# Designing a minibinder against a Lactobacillus DNA alkylation repair protein

A helical tryptophan lies at the heart of this binding site, offering a broad aromatic face with hydrophobic side chains and acidic residues nearby. It belongs to a DNA alkylation repair protein from Lactobacillus, and the sequence used here may represent a single domain. The binder is a 91-residue miniprotein. All structures, and all judgments of whether an edit strengthens, weakens or preserves binding, are computed rather than measured.

Target sequence: MNIETLKKEFSARANEEKANHLAGYMRNQFLFYGLQTPERRAIYHNFLKDEKKKKEVDWKLLDQAWDEEQRELQYFACDYLLAMKKVYCF

Starting binder: MSEYERAREAALRRLGEGFPTEDTAQFLKVWDAKAARRYSPEVVREVLVDLALFFIEAVDADPFPDVLSEAEKERLKRELRAILDEARRRR

The predicted pose of the binder on its target:
């Protein structure tokens, strides 16, 4: 999975009404696709399982997601780094 | 802008200014992990100390009581204190 595939999956499931609610909840500091946590995590659950089997962190993917304006991609960066805890931990 | 000011601003763009959520500590941890490749260790430490203290105080001030439960506030403060204490030990 790369950043463009992840964005396509999130866009395909975007919901304007939920996006506006989430943005308002966050005082309009962030943009949202409108994915709540169960929906969001279901999209990349299997990807994270496969990544945990690898010996190194994909820092490029993490950086790309972290740098995106949509908050759900930033949440993905957090979930990804947490999933890779055993790989990058010192 | 100084290296410190750039680093602090970048962190706040993801943390949200003065608005702690259940995710604030995790976002600060991710910023820390990324920052090691971009900023000097001293700058990273100073930003972590500053922002951990800032958000602990913001949780206590709680201008938005419908966002975090009391249990979530206590957990967040514990997590932020852990970040603060670890950052102070880096010297």

In the starting model, the binder's R14, from helix 1, and F27, V30, W31 and K34, from helix 2, surround that tryptophan, the target's W66. Binder loops meet the target's Y25, M26, R27 and Q29. Each round edits the current lead, the best design so far, and is compared with it.

## Round 1: R14E

For the R14E variant, binding to the target probably deteriorates sharply. The binder's R14 hydrogen-bonds to the backbone of target W66, D67 and E68 and rests against W66 and Q74, while its own backbone bonds to target R71. With glutamate, no reliable complex emerges. A carboxylate cannot donate hydrogen bonds to backbone carbonyls, and the acidic neighbours may repel it.

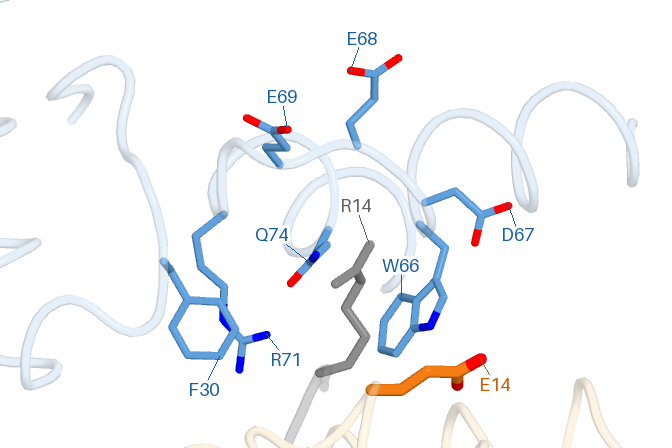
R14E near target W66, D67, E68, R71 and Q74, with the old side chain gray, the new one orange and target residues blue. Only one of the repeated predictions is pictured each time, with dashes for its possible hydrogen bonds; a bond that most other predictions lack is treated as absent in the text.

## Round 2: F27W and F64L

This variant's predicted affinity sinks far below the current lead's. The binder's F27 nestles among target W66, R71, Q74, Y75 and C78, and its loop residue F64 lies against target R27. The variant cannot be placed with confidence. Tryptophan may crowd the pocket, or leucine may cover the arginine poorly; the pair does not distinguish these possibilities.

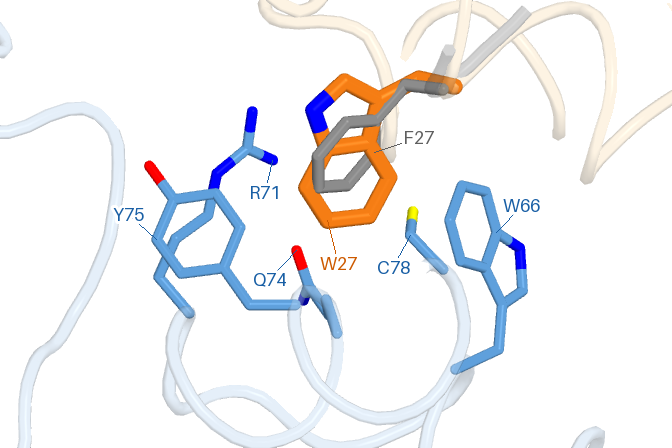
F27W with target W66, R71, Q74, Y75 and C78.

## Round 3: R14L

With R14L, the binder's predicted affinity falls steeply, and its position on the target becomes uncertain. Leucine brings no negative charge, so repulsion is unlikely to be the whole explanation for round 1. Both replacements lack arginine's reach and its hydrogen-bond donors.

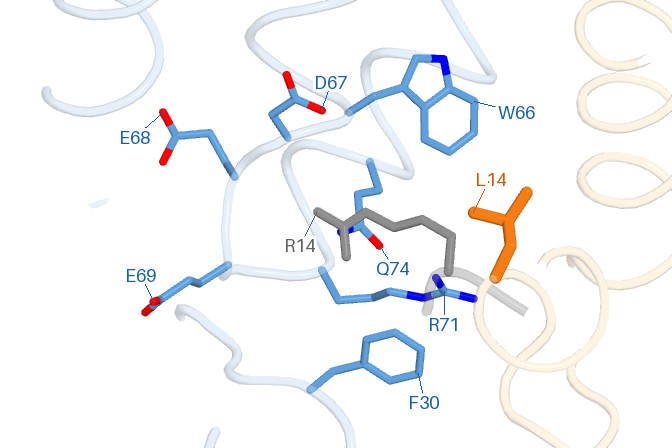
R14L beside target W66, D67, E68, R71 and Q74.

## Round 4: R14H and R37S

With these edits, modelled binding weakens. Histidine still hydrogen-bonds to target W66 and touches Q74, but misses the backbone of D67 and E68. In helix 2, the binder's R37 lies against target W59 and forms a salt bridge with D63, whereas serine makes no lasting contact. Binder W31 also leaves target W66. Either shortened side chain could contribute to the loss.

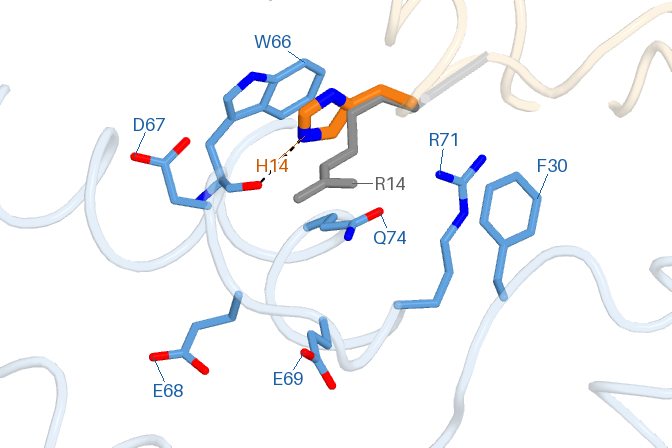
R14H among target W66, D67, E68, R71 and Q74.

## Round 5: F64Y

F64Y is predicted to make the binder bind the target better. Tyrosine lies against target R27 as phenylalanine does, and binder F19 gains a contact with target Q29. The more electron-rich ring may suit arginine's positive charge, although the contacts do not establish a cause. This variant becomes the current lead.

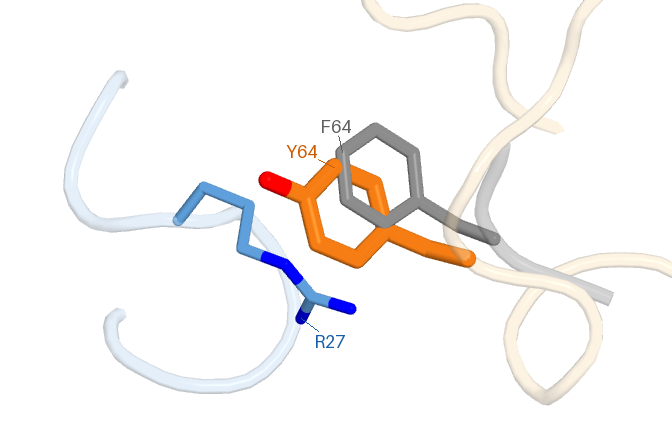
F64Y next to target R27.

## Round 6: T21D and Y64F

For this variant, binding probably deteriorates greatly. The binder's loop position 21 still touches target M26, and position 64 still touches target R27, so the contacts offer little explanation. Y64F undoes the previous gain, and T21D may add a cost by placing a charge against hydrophobic methionine.

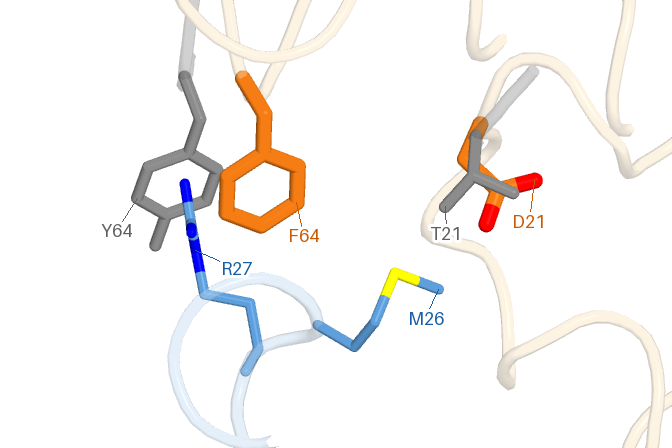
T21D and Y64F with target M26 and R27.

## Round 7: V30L

The V30L variant's affinity probably drops far below the current lead's. Leucine keeps valine's contacts with target W66, C78 and L81 and adds A77. Binder K34 gains packing against target W59 and D63, while binder A33 leaves target Y88. More contact need not mean a better fit: the larger side chain may shift helix 2 from its preferred seat.

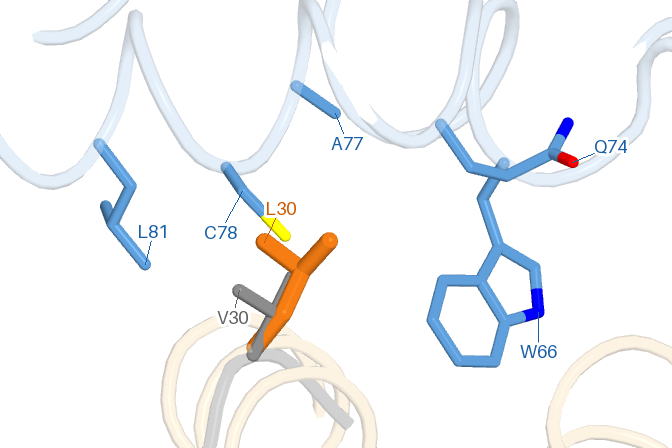
V30L among target W66, Q74, A77, C78 and L81.

## Round 8: R37T and D66E

With these edits, predicted affinity falls markedly. Threonine loses the contacts with target W59 and D63. The binder's loop residue D66 forms a salt bridge with target R27, which glutamate fails to keep despite its identical charge. Binder R14 also releases the backbone of target E68, and binder F19 leaves target M26 and Q29. The damage cannot be assigned to one edit.

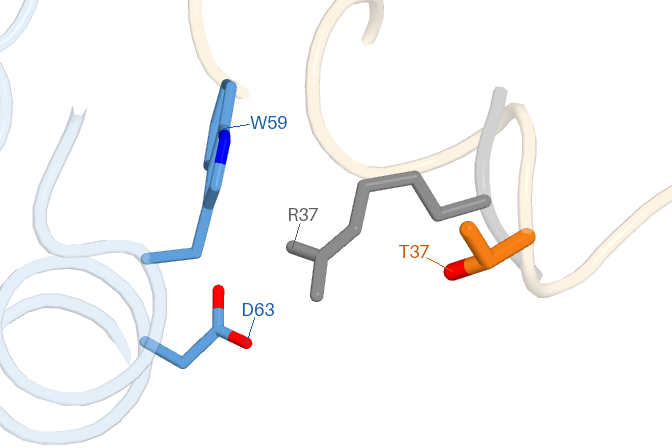
R37T with target W59 and D63.

## Round 9: R14Q

With R14Q, computed binding weakens greatly. Glutamine touches target W66, and the bond from its backbone to target R71 survives, but the hydrogen bonds to the backbone of target W66, D67 and E68 disappear. Binder W31 also loses target W66. Polarity alone apparently cannot replace arginine's long, charged side chain.

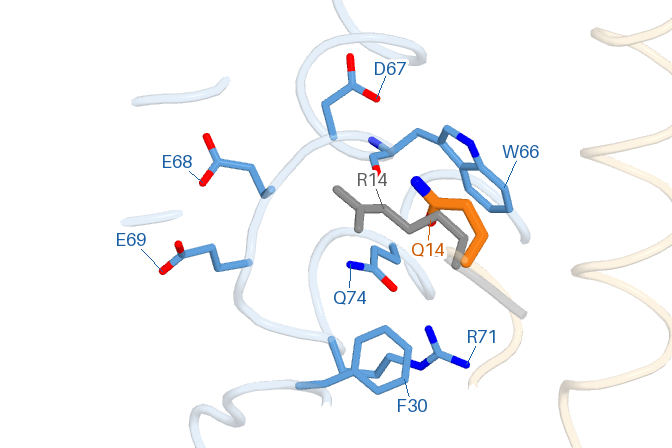
R14Q near target W66, D67, E68, R71 and Q74.

## Round 10: K29H

K29H is expected to leave binding about the same. The binder's K29, in helix 2, has no persistent partner, and histidine only grazes target Y88 while binder A33 loses its contact there. This position seems peripheral. The current lead keeps lysine.

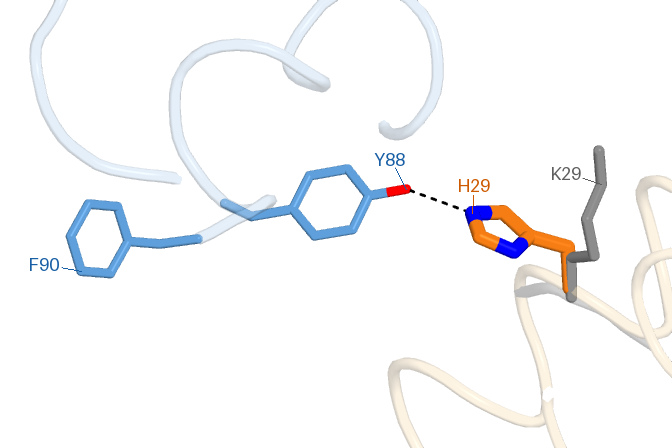
K29H beside target Y88 and F90.

## Round 11: R37F

For the R37F variant, binding probably deteriorates. Phenylalanine preserves the packing against target W59 but cannot form a salt bridge with D63. Binder D23 also loses its hydrogen bond to target Y75, and binder A33 leaves target Y88. A ring appears to do only part of arginine's job.

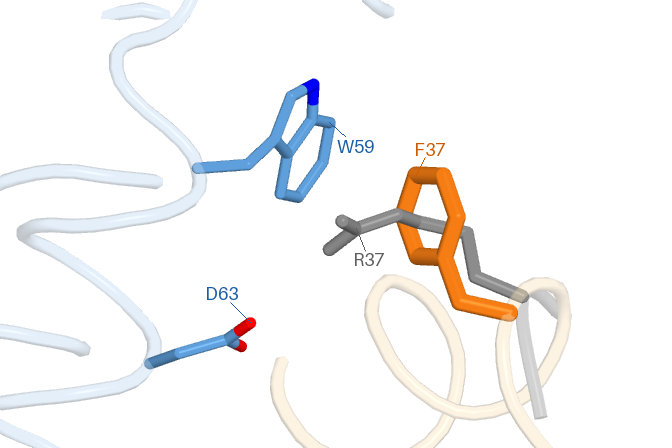
R37F against target W59 and D63.

## Round 12: R37K

The R37K variant's affinity probably sinks well below the current lead's. Lysine keeps the charge, yet leaves target W59 and only brushes D63. Binder Q26 gains a hydrogen bond to the backbone of target C78 and binder A33 meets target W59, while binder F19 and D23 lose target Q29 and Y75, respectively. Together with round 11, this suggests that arginine's flat end, able to lie against tryptophan, matters more than charge alone.

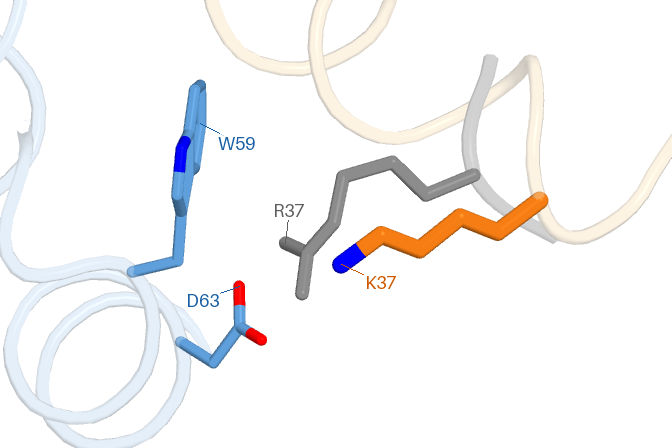
R37K with target W59 and D63.

## Round 13: D23E and F27Y

With these edits, predicted affinity falls steeply. In the current lead, binder D23 in helix 2 touches and hydrogen-bonds to target Y75, which also borders binder F27. The variant yields no dependable complex. Both edits enlarge a side chain, and either the longer acid or the added hydroxyl could disturb the fit.

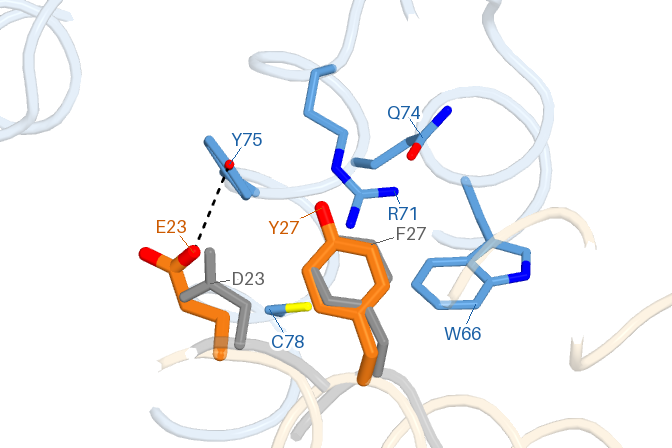
F27Y and D23E with target W66, R71, Q74, Y75 and C78.

## Round 14: R14L and F27D

With this pair, modelled binding weakens drastically, and no binding orientation can be trusted. The edits remove arginine's hydrogen bonds and put a charge where the binder's phenyl ring sits. R14L is already severely damaging by itself, so this round says little about F27D.

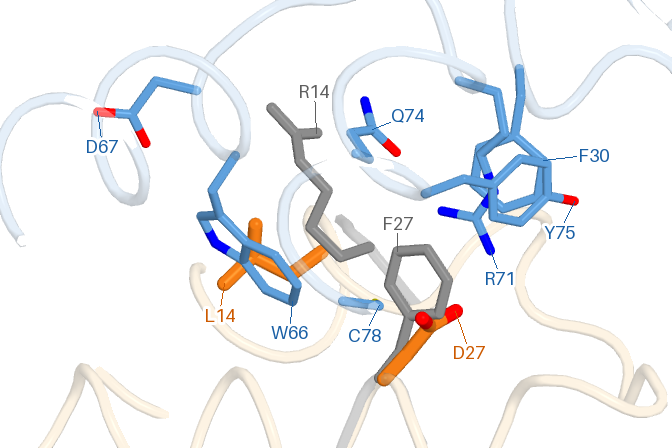
R14L and F27D, laid onto the earlier design's pose, with target W66, D67, R71, Q74, Y75 and C78.

## Round 15: F19P

F19P is predicted to make the binder bind much worse. The binder's loop residue F19 spans target M26, R27 and Q29, whereas proline reaches only R27. Binder W31 also loses target W66. Proline offers less surface and restricts the backbone, and either property may be responsible.

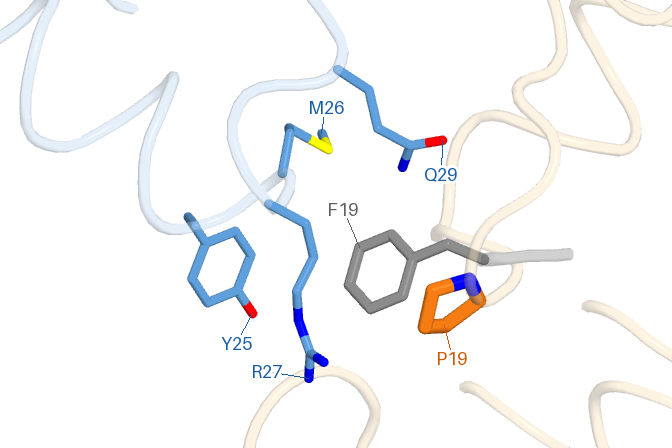
F19P beside target Y25, M26, R27 and Q29.

## Round 16: R14N and F27D

For this variant, binding probably deteriorates severely. Asparagine hydrogen-bonds to target W66 but misses D67, E68 and Q74. Aspartate touches target W66 and forms a salt bridge with R71, yet abandons Q74, Y75 and C78. Binder D23 and D62 gain salt bridges with target R71 and R27, respectively, while binder F19 and W31 lose target M26 and W66. The new ion pairs apparently cannot repay the combined loss of packing and hydrogen bonds.

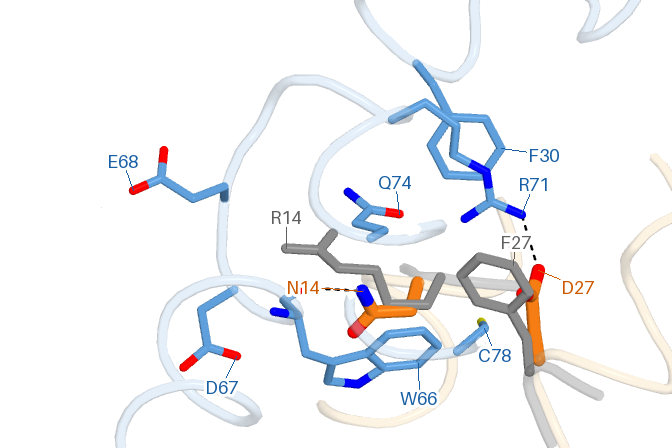
R14N and F27D with target W66, D67, E68, R71, Q74 and C78.

## Round 17: R14Y

The R14Y variant's affinity probably lies far below the current lead's, and the complex cannot be modelled convincingly. Tyrosine is long and can donate a hydrogen bond, but its rigid ring and lone hydroxyl seem unable to reproduce arginine's grip on the target backbone.

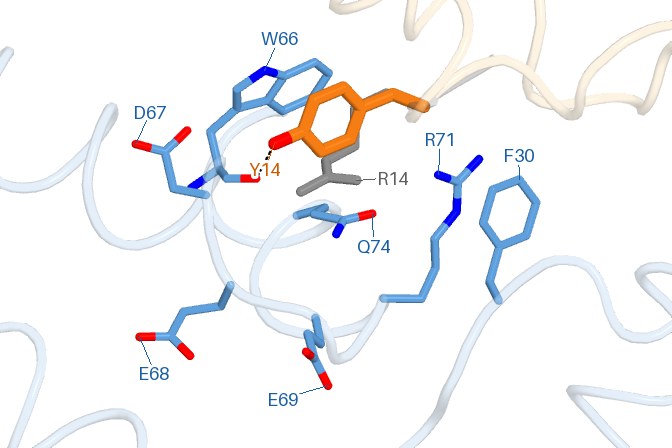
R14Y near target W66, D67, E68, R71 and Q74.

## Round 18: Q26R and V67H

With these edits, the binder's predicted affinity rises. In helix 2, arginine keeps glutamine's contact with target C78 and adds a salt bridge to D79, though it approaches the like-charged target R41. In the loop, histidine retains valine's packing and backbone hydrogen bond with target Y25. Binder F19 loses target Q29, and binder D23 loses target Y75. The salt bridge is a plausible benefit, but neither edit is tested alone. Both are carried forward.

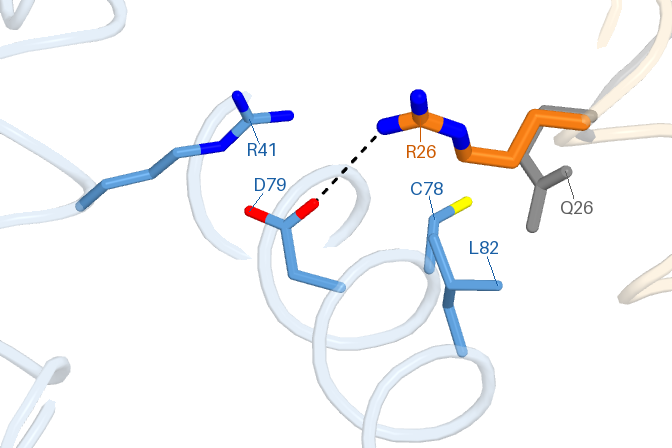
Q26R among target R41, C78, D79 and L82.

## The resulting design

The best design overall carries F64Y, Q26R and V67H. It is predicted to bind far better than the starting binder, and its interface is modelled with confidence.

Final binder: MSEYERAREAALRRLGEGFPTEDTARFLKVWDAKAARRYSPEVVREVLVDLALFFIEAVDADPYPDHLSEAEKERLKRELRAILDEARRRR

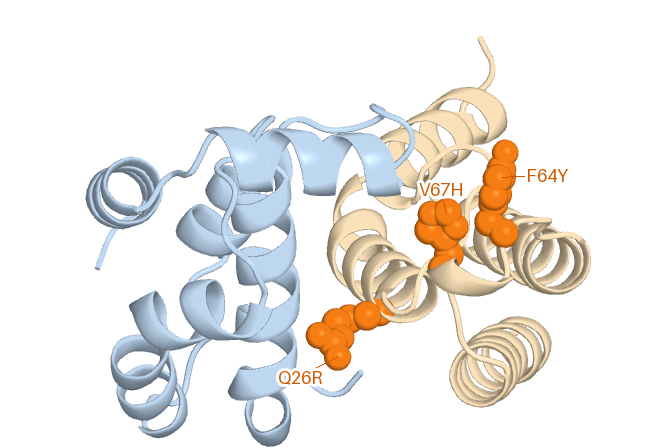
The whole final complex, with the target pale blue, the binder pale orange and side chains that differ from the start as orange spheres.

## What this target wants from a binder

The predictions favor a close fit around target W66. Binder position 14 prefers arginine, lying against the tryptophan and hydrogen-bonding to the adjoining backbone, although only the bond to W66 remains from that stretch in the final model. Position 30 prefers compact valine to leucine. Phenylalanine is the safest choice at 27, though its replacements all come paired with other edits. Binder W31 and K34 complete this patch, with K34 forming a salt bridge to target D63.

Binder position 37 also favors arginine, which keeps its contact with target W59 in the final model even without the D63 salt bridge. Along target Y25 to R27, the predictions favor aromatic side chains, phenylalanine at binder position 19 and tyrosine at 64. Arginine at 26, facing target D79, and histidine at 67, against target Y25, are favored as a pair, while position 29 tolerates histidine.

The predictions argue against replacing the arginine at 14 or 37, adding bulk at 30 or putting proline at 19, and more tentatively against acidic residues at 21 and 27. Throughout, they favor side chains shaped to fit their site over those that merely conserve charge or add contacts.